# Side-chain replacements in a minibinder for a probable nicotinate-nucleotide adenylyltransferase

The target is a probable nicotinate-nucleotide adenylyltransferase from Borreliaceae.

Target sequence: MRIAILGGTYNPVHIGHIFLAKEIEYLLNIDRVIFIPTCNPAHKLIDENVSVSNRIDMLKLALENEDKMFIDDCDIINGGITYTVDTISCVKKKYKNDKLFLIIGDDLFQNFDSWKDPQSIVSSVELVVAHRIYKERLKSSFKHIYIDNKIIPISSSEIRNRIVNGLPVSYLLPFGVLKYIKDNNLYVKKVNV

Starting binder sequence: MSEEDRELLQRLRESADDPDEFQVLLNKAFRSSPKVAREAAEIFPDKPDKIEENFEKKEERRR

Predicted complex (target, then binder):
């Protein structure tokens, strides 16, 4: 199988994530898109009342009727700081005979040379760069390909800010995710400590 | 592209001033075939604030 790996905080998942997964599926002829939510420090900085379980639940809602989109727990099982090279090792054990594509935004790609073992990453998977903030393709000495995806100008950070301030967000979110956010009182004003 | 797909995309274009309908139709379009999803993305403006301007104009007209 041809399997795309899409890591992220998903805090929350938004329609831009769904669109990118569809772009990846089409442009690369992908059989499965695997969403890998991170357990890293980002969740510690967001809000004390938004848990890893909340982010997974929102992902489940967003992917409910997608037969080619799956959630993977490789980062969550480790329960701490995970490096992408270690996540890839975990995923490869599950998909031993499959071709793996690691999808990263160009915002992350610009500093890829500072990642843990970047050569090991590009030797283990096909590195795929998606446009997120740059229209132009970044140059790199590491083996990679670009996809010519449309940039959907949505970020989880902007969504969180809108929710905190009571601004419209419905059209930015997968169906069911906004209801989950409201039902669980997520992304309320946090107390700075 | 099916006639259903074309109707979905047309309804999406017509819902730009209704955030609830736009959400429902956009979600359906983005979950459809890759061709439909790419067509729906062309309806989405380059910046979300352009959609928000349409929503604000609708609210102003109601007053």
């Amino acid at each position: 199988m041809r399997i795309a790996i899409l890591g992220g905080t998903y805090n929350p998942v938004h329609i831009g994530h769904i669109f990118l997964a569809k772009e990846i599926e089409y442009l690369l002829n992908i059989d499965r898109v695997i969403f890998i939510p991170t357990c890293n420090p980002a969740h510690k900085l967001i809000d004390e009342n938004v848990s890893v379980s909340n982010r997974i639940d929102m992902l489940k809602l967003a992917l409910e009727n997608e037969d080619k989109m799956f959630i993977d727990d490789c980062d969550i099982i480790n329960g701490g700081i995970t490096y992408t090279v270690d996540t890839i090792s975990c995923v490869k054990k599950k998909y031993k005979n499959d071709k793996l594509f690691l999808i990263i935004g160009d915002d992350l790609f610009q500093n890829f040379d500072s990642w843990k073992d970047p050569q090991s990453i590009v030797s283990s998977v096909e590195l795929v760069v998606a446009h997120r903030i740059y229209k132009e393709r970044l140059k790199s000495s590491f083996k990679h390909i670009y996809i010519d995806n449309k940039i959907i100008p949505i970020s989880s950070s902007e969504i969180r800010n809108r929710i905190v301030n009571g601004l419209p967000v419905s059209y930015l979110l997968p169906f069911g995710v906004l209801k989950y956010i409201k039902d669980n009182n997520l992304y309320v004003k946090k107390v700075n400590v | 592209m099916s006639e259903e797909d074309r109707e979905l995309l047309q309804r999406l274009r017509e819902s730009a001033d209704d955030p609830d309908e736009f959400q429902v139709l956009l979600n359906k379009a983005f979950r459809s075939s890759p061709k439909v999803a790419r067509e729906a993305a062309e309806i989405f403006p380059d910046k979300p604030d352009k959609i928000e301007e349409n929503f604000e104009k609708k609210e102003e007209r109601r007053r």

Binding has not been measured, and every structure and effect described here is a computed prediction.

Variant 1. R31Q replaces an arginine in helix 2 of the binder that forms a salt bridge with target E66 and a hydrogen bond to the backbone of target A62, while its own backbone accepts a bond from target K22. For binding to the target, R31Q is predicted to be harmful, and the starting sequence remains the working design. The variant has no reliable bound pose. Glutamine is shorter than arginine and uncharged, so losing the ion pair may matter to the starting interface.

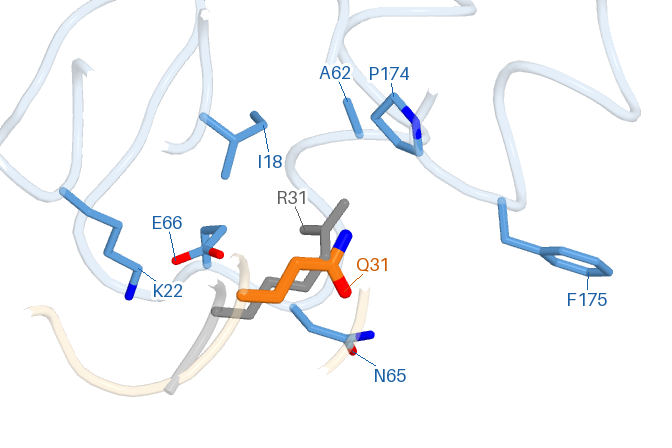
R31Q near target K22, A62 and E66, with the old side chain in gray, the new one in orange and target residues in blue. The close-ups each come from a single predicted structure, whose polar contacts are dashed; the discussion ignores those that don't recur across predictions.

Variant 2. F30L, P34G and P45V are made together. Binder F30, in helix 2, rests on target I15 and F19; in helix 3, P34 lies against target Y26 and P45 grazes target P153. The predicted affinity of this variant, set against the working design, comes out ahead, and all three replacements are carried forward. L30 adds target I18 to the old contacts, V45 packs against target I152, and G34 hardly meets the target. Binder L26 also gains target F19, and binder F44 gains target I15. A closer hydrophobic fit may explain the improvement, though no single replacement can be credited. Binder R31 loses its salt bridge with target E66, so that pair is apparently dispensable in this setting.

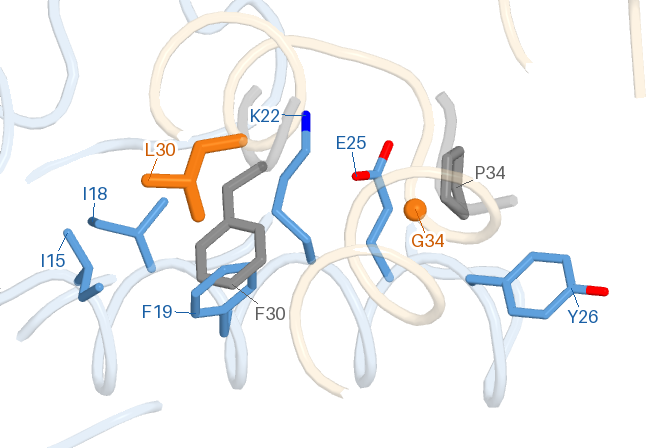
F30L and P34G with target I15, I18, F19, K22 and Y26.

Variant 3. P19Y changes a proline in binder helix 2 that has no consistent contact with the target. Binding is evaluated for this replacement, which is predicted to hurt it, and the proline stays. The tyrosine packs against target S170 and hydrogen bonds to it, but binder E56 and E59 both lose contact with target P168. The added ring may shift the end of helix 3 away from the target, costing more than the new bond provides.

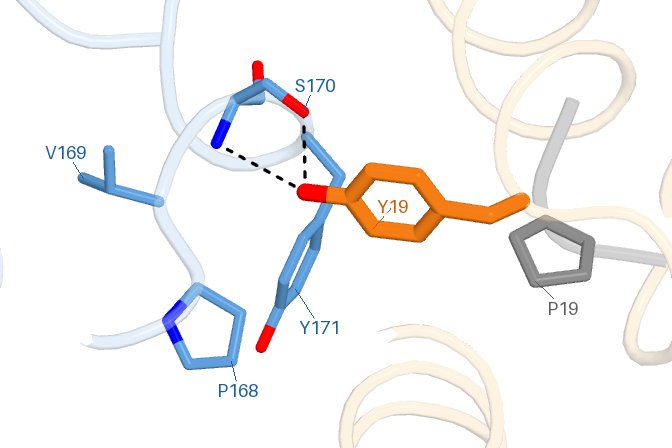
P19Y beside target P168, V169, S170 and Y171.

Variant 4. A40K lengthens a residue in binder helix 3 that only brushes target F19. For binding to the target, the replacement is predicted to be very harmful, and it is dropped. No dependable complex is obtained. The alanine sits close to a hydrophobic part of the target, where a long, charged side chain probably finds neither room nor enough water.

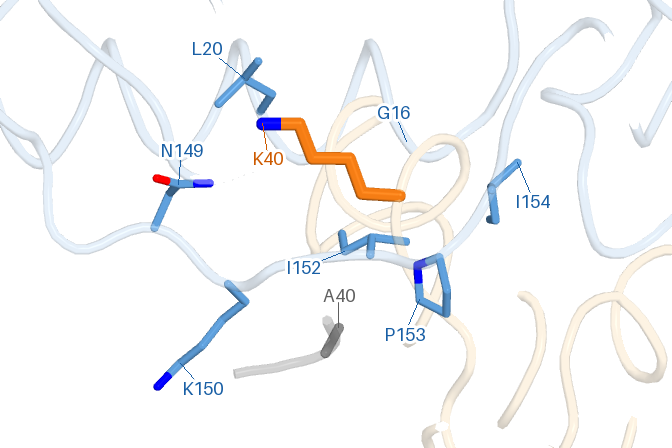
A40K, with the variant laid onto the earlier design's pose, near target G16, L20, K150 and I152.

Variant 5. E56F exchanges a glutamate late in binder helix 3, lying against target P168, for an aromatic residue. The modelled affinity comes out about even with that of the working design, which keeps E56. Phenylalanine touches the same proline and finds no further partner. The position probably lies at the rim of the interface, where extra hydrophobic surface has little to cover.

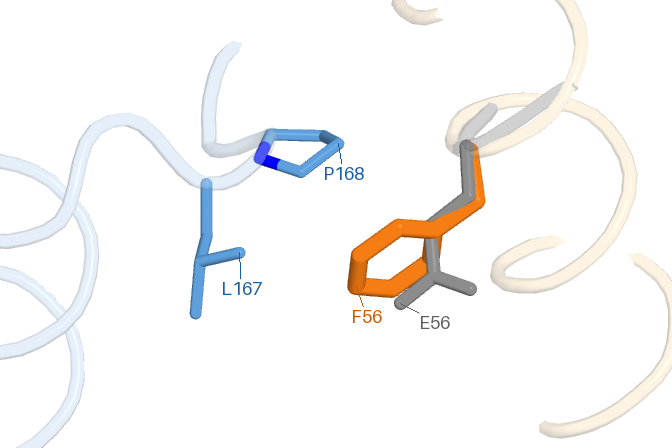
E56F next to target L167 and P168.

Variant 6. A37V enlarges an alanine in binder helix 3 that contacts target K22. This replacement is predicted to help binding and enters the working design. Valine keeps the contact with K22 and also reaches target F19. Binder F44 now meets that ring too, while binder L26 withdraws from it. The added methyl groups likely fill a small gap between the aromatic ring and the aliphatic stem of the lysine.

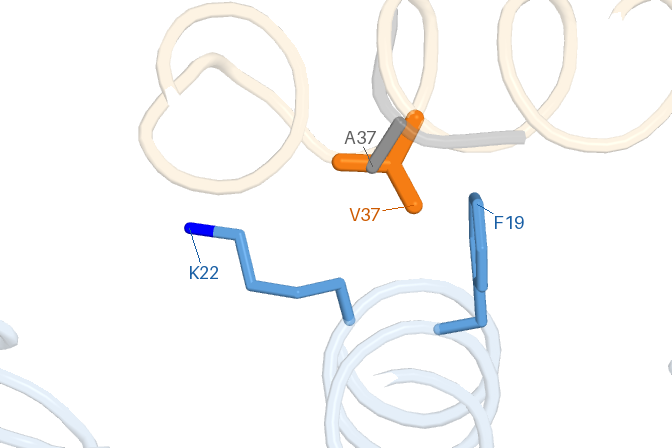
A37V with target F19 and K22.

Variant 7. G34W, F44I, F55A and E59Y all fall in binder helix 3. G34 skims target K22, E25 and Y26, while F44 nestles among target I15, F19, I152, I154 and Y171. F55 contacts target Y171, and E59 contacts target P168. The combination is predicted to be very harmful to binding, and none of it is kept. The variant cannot be placed on the target with confidence. Removing the well-surrounded F44 ring is a plausible cause, but crowding by tryptophan or the loss of F55 could also contribute.

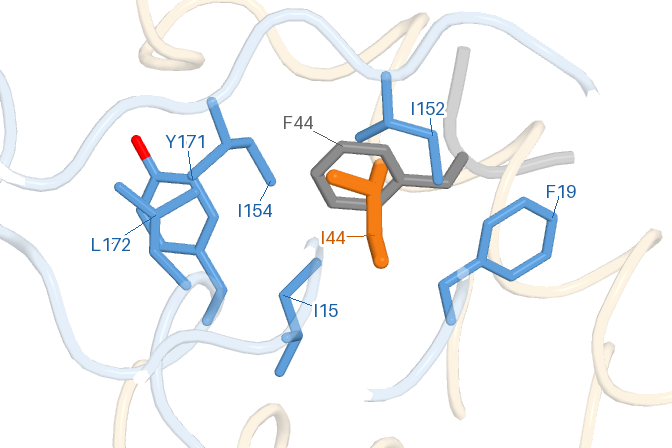
F44I among target I15, F19, I152, I154 and Y171.

Variant 8. L26V shortens a residue in binder helix 2 that makes glancing contact with target I15, F19 and Y171. The computed affinity falls behind that of the working design, so leucine is retained. Valine still grazes I15 and F19 but no longer reaches Y171. So small a change in contacts does not clearly explain the result.

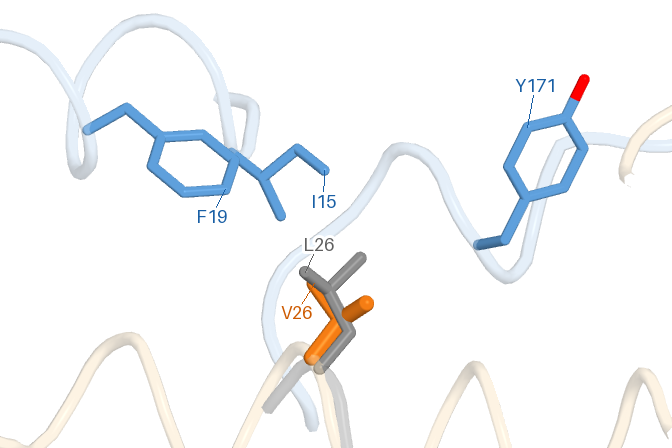
L26V near target I15, F19 and Y171.

Variant 9. A41L, F55K and E56K are combined in binder helix 3. A41 fits against target F19 and K150, F55 against target Y171, and E56 against target P168. The set is predicted to hurt binding severely and is discarded. No convincing pose emerges. Leucine may be too large for the space that A41 occupies, and the two lysines add positive charge on the side facing target R162, but these effects cannot be separated.

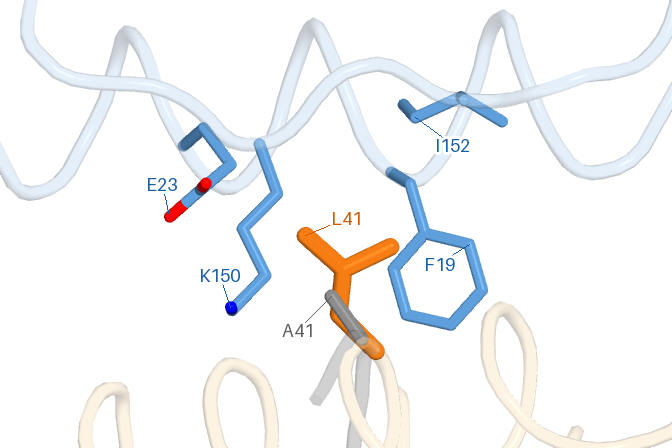
A41L with target F19, E23, K150 and I152.

Variant 10. N27H replaces an asparagine in binder helix 2 that packs against target F175 and hydrogen bonds to its backbone. For binding to the target, N27H is predicted to be essentially inconsequential, and the working design is unchanged. Histidine preserves both interactions, adds a bond to the backbone of target L173 and touches target P174. Binder Q23 gains contacts with target S170 and Y171, whereas binder F44 loses target F19. The gains and the loss may offset each other, and either polar side chain seems to suit this exposed backbone.

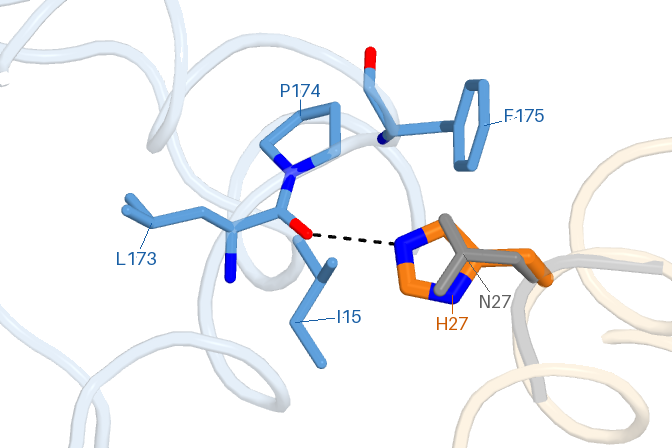
N27H beside target I15, L173, P174 and F175.

Variant 11. N27A, E42L and E56S are introduced together. Binder N27 bonds to the backbone of target F175, E42 forms a salt bridge with target K150, and E56 lies on target P168. The expected affinity comes out far behind that of the working design, and the variant is set aside. Its position on the target is unresolved. Alanine cannot supply the side-chain hydrogen bond and leucine cannot pair with lysine, so the joint loss of these polar links is a reasonable, untested explanation.

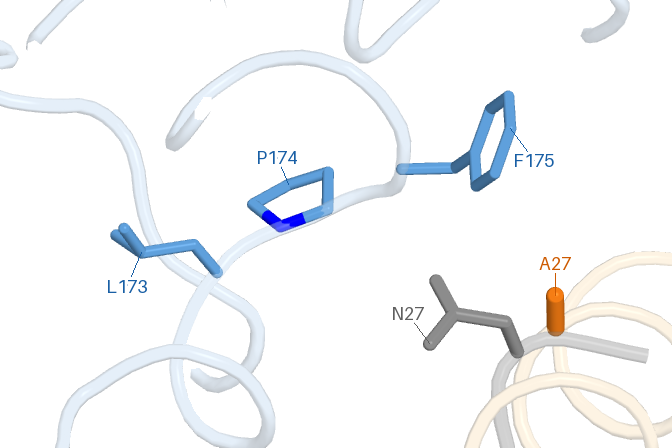
N27A near target L173, P174 and F175.

Variant 12. L26M, S32T, K35Y and R38K span binder helix 2, the following loop and helix 3. L26 lightly touches target I15, F19 and Y171, the backbone of S32 bonds to target K22, and K35 rests on target Y26. R38 lies across target E23, Y26 and L27, forming a salt bridge with E23 and a hydrogen bond to the backbone of target D148. These replacements are predicted to hurt binding greatly and are not adopted. The modelled complex is too uncertain to read. Lysine keeps the charge of R38 but lacks its flat guanidinium group, which can bond in several directions; this may matter, although any of the other changes could be responsible.

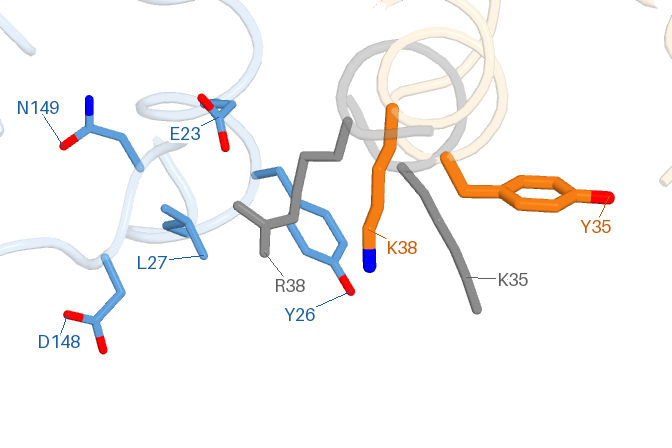
R38K and K35Y with target E23, Y26, L27 and D148.

Variant 13. V45I, E52Y and F55Y alter binder helix 3. V45 contacts target K150 and I152, E52 forms a salt bridge with target R162, and F55 packs against target Y171. The combination is predicted to be harmful to binding, so the working design stands. I45 retains only I152, Y52 spreads over target R162, P168 and Y171 without the ion pair, and Y55 stays on Y171. Binder F44 loses target F19, E56 loses target P168, and R38 approaches the like-charged target K150. The bulkier residues may push the helix out of its better fit.

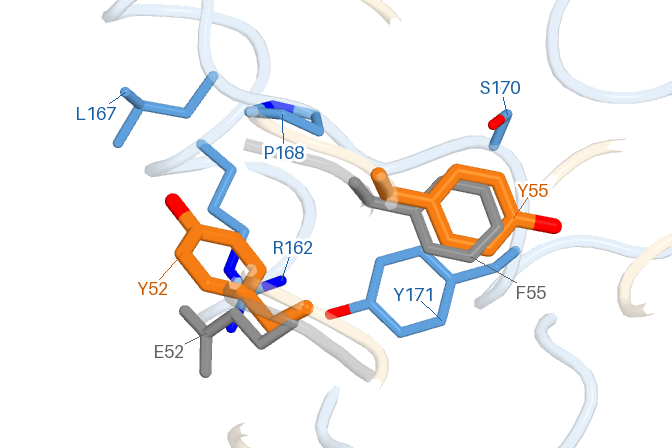
E52Y and F55Y with target R162, P168 and Y171.

Variant 14. P48K replaces a proline within binder helix 3 that makes no lasting target contact in the working design. The predicted affinity comes out ahead, and K48 is carried forward. The lysine lies along target P153 and forms a salt bridge with target E158. Binder E52 gains packing against target R162 and a hydrogen bond to target Y171, though it also nears the negative charge of E158. Lysine probably suits this site because its aliphatic stem can cover the target's proline while its tip reaches polar groups. Removing a proline may also relax the helix.

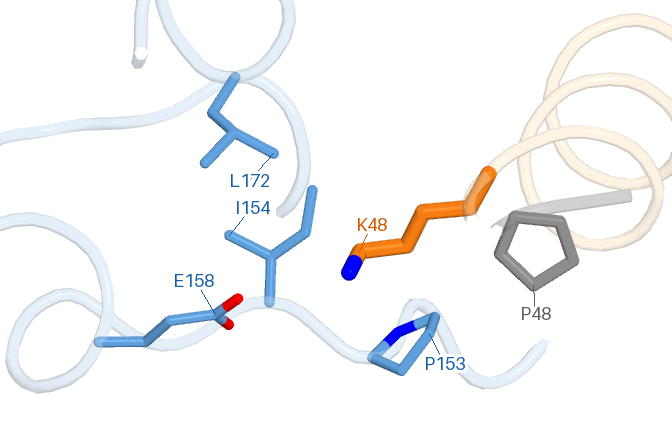
P48K beside target P153, I154 and E158.

Variant 15. L30I, G34M, V37L and F44I reshape the binder face around target F19. L30 contacts target I15, I18 and F19; G34 grazes target K22 and Y26; V37 contacts target F19 and K22; and F44 contacts target I15, F19, I152 and I154. The set is predicted to hurt binding badly and is rejected. M34 and L37 both pack against target Y26, but I30 trades I15 for K22, and I44 keeps only F19. Binder N27 loses its hold on target F175, although binder Q23 picks up bonds to the backbone there. The binder appears to shift, giving up central packing for contacts at the edge. Both variants containing F44I fare very poorly, which suggests a need for the ring without isolating it.

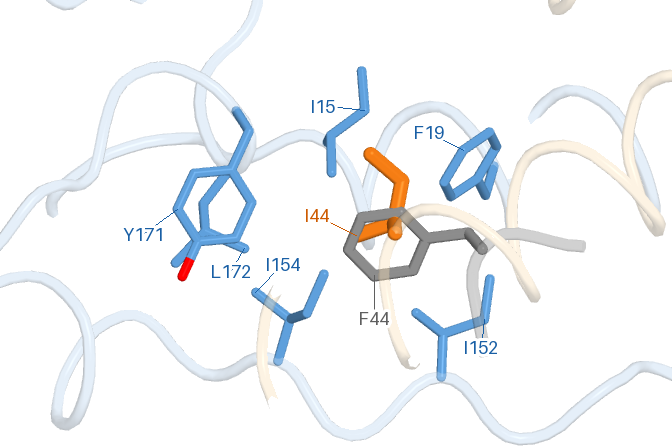
F44I with target I15, F19, I152, I154 and L172.

Variant 16. L26T, N27H, E42D and E52P are made at once. In binder helix 2, L26 just touches target I15, F19 and Y171, and N27 bonds to the backbone of target F175. In helix 3, E42 contacts target K150, while E52 pairs with target R162, bonds to target Y171 and sits near target E158. For binding to the target, the combination is predicted to be beneficial, and it becomes the working design. T26 packs against I15 and F19, H27 keeps the backbone bond and adds target I15 and P174, D42 forms a salt bridge with K150, and P52 rests on Y171. Binder F22 and Q23 also gain Y171, while F55 leaves it. The salt bridges from binder positions 48 and 52 disappear, so closer packing and relief of the repulsion with E158 may outweigh them. Credit cannot be assigned: N27H alone is about neutral, and valine, similar in shape to threonine, is unfavorable at position 26 when tried alone.

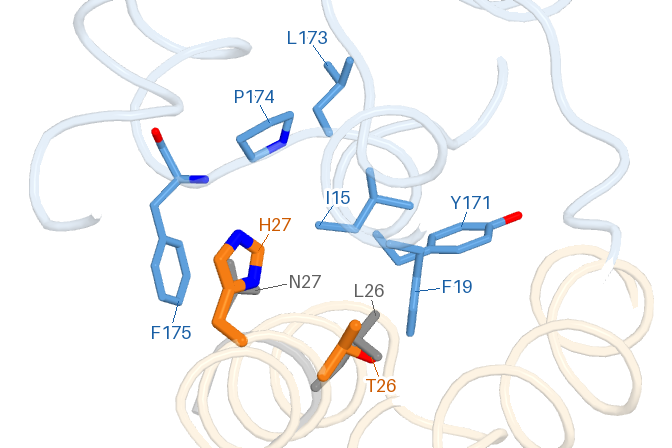
N27H and L26T with target I15, F19, Y171, P174 and F175.

Variant 17. K35D reverses the charge of a residue in binder helix 3 that makes only light contact with target Y26. The modelled affinity comes out roughly even, and K35 is kept. Aspartate grazes the same tyrosine, and binder Q23 loses its packing against target S170. The position probably faces mostly solvent, where its charge matters little.

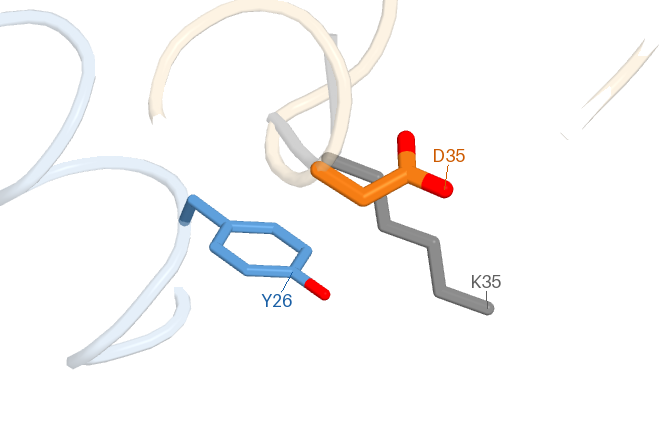
K35D next to target Y26.

The best design overall is variant 16, which carries L26T, N27H, F30L, P34G, A37V, E42D, P45V, P48K and E52P. It has a confidently modelled interface and is predicted to bind far better than the starting design.

Final binder sequence: MSEEDRELLQRLRESADDPDEFQVLTHKALRSSGKVVREAADIFVDKKDKIPENFEKKEERRR

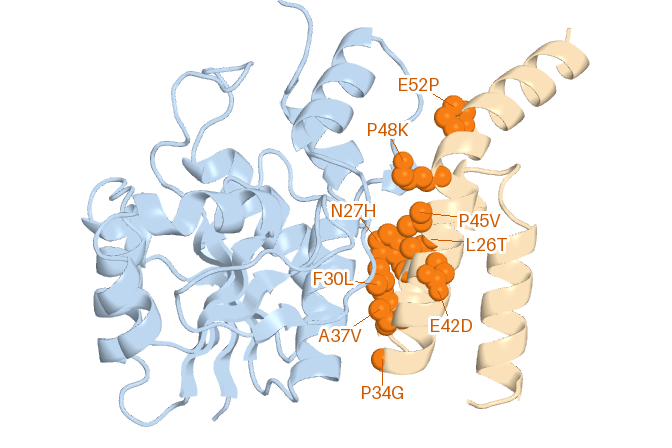
The whole final complex, with the target in pale blue, the binder in pale orange and side chains that differ from the start as orange spheres.

The predictions favor a close-fitting hydrophobic center over target I15, I18, F19, I152 and I154. On the binder, this means an aromatic ring at position 44, moderate aliphatic side chains at 30, 37 and 45, and alanines at 40 and 41. Binder T26 adds to this patch, while F22, I51 and P52 cover target Y171.

Around that center, the predictions favor hydrogen bonds from binder Q23 and from histidine or asparagine at 27 to the target backbone between S170 and F175. They also favor arginine at binder position 38 facing target E23, an acidic residue at 42 facing target K150, and lysine at 48 along target P153. Binder positions 35 and 56 tolerate the single replacements tried.

The clearest change to avoid is a long, charged residue at binder position 40. Tyrosine at 19, valine at 26 and, in the starting design, glutamine at 31 are also disfavored individually. Bulk at 34 or 41, removal of the ring at 44 and alanine at 27 are suspect, although each is seen only alongside other replacements.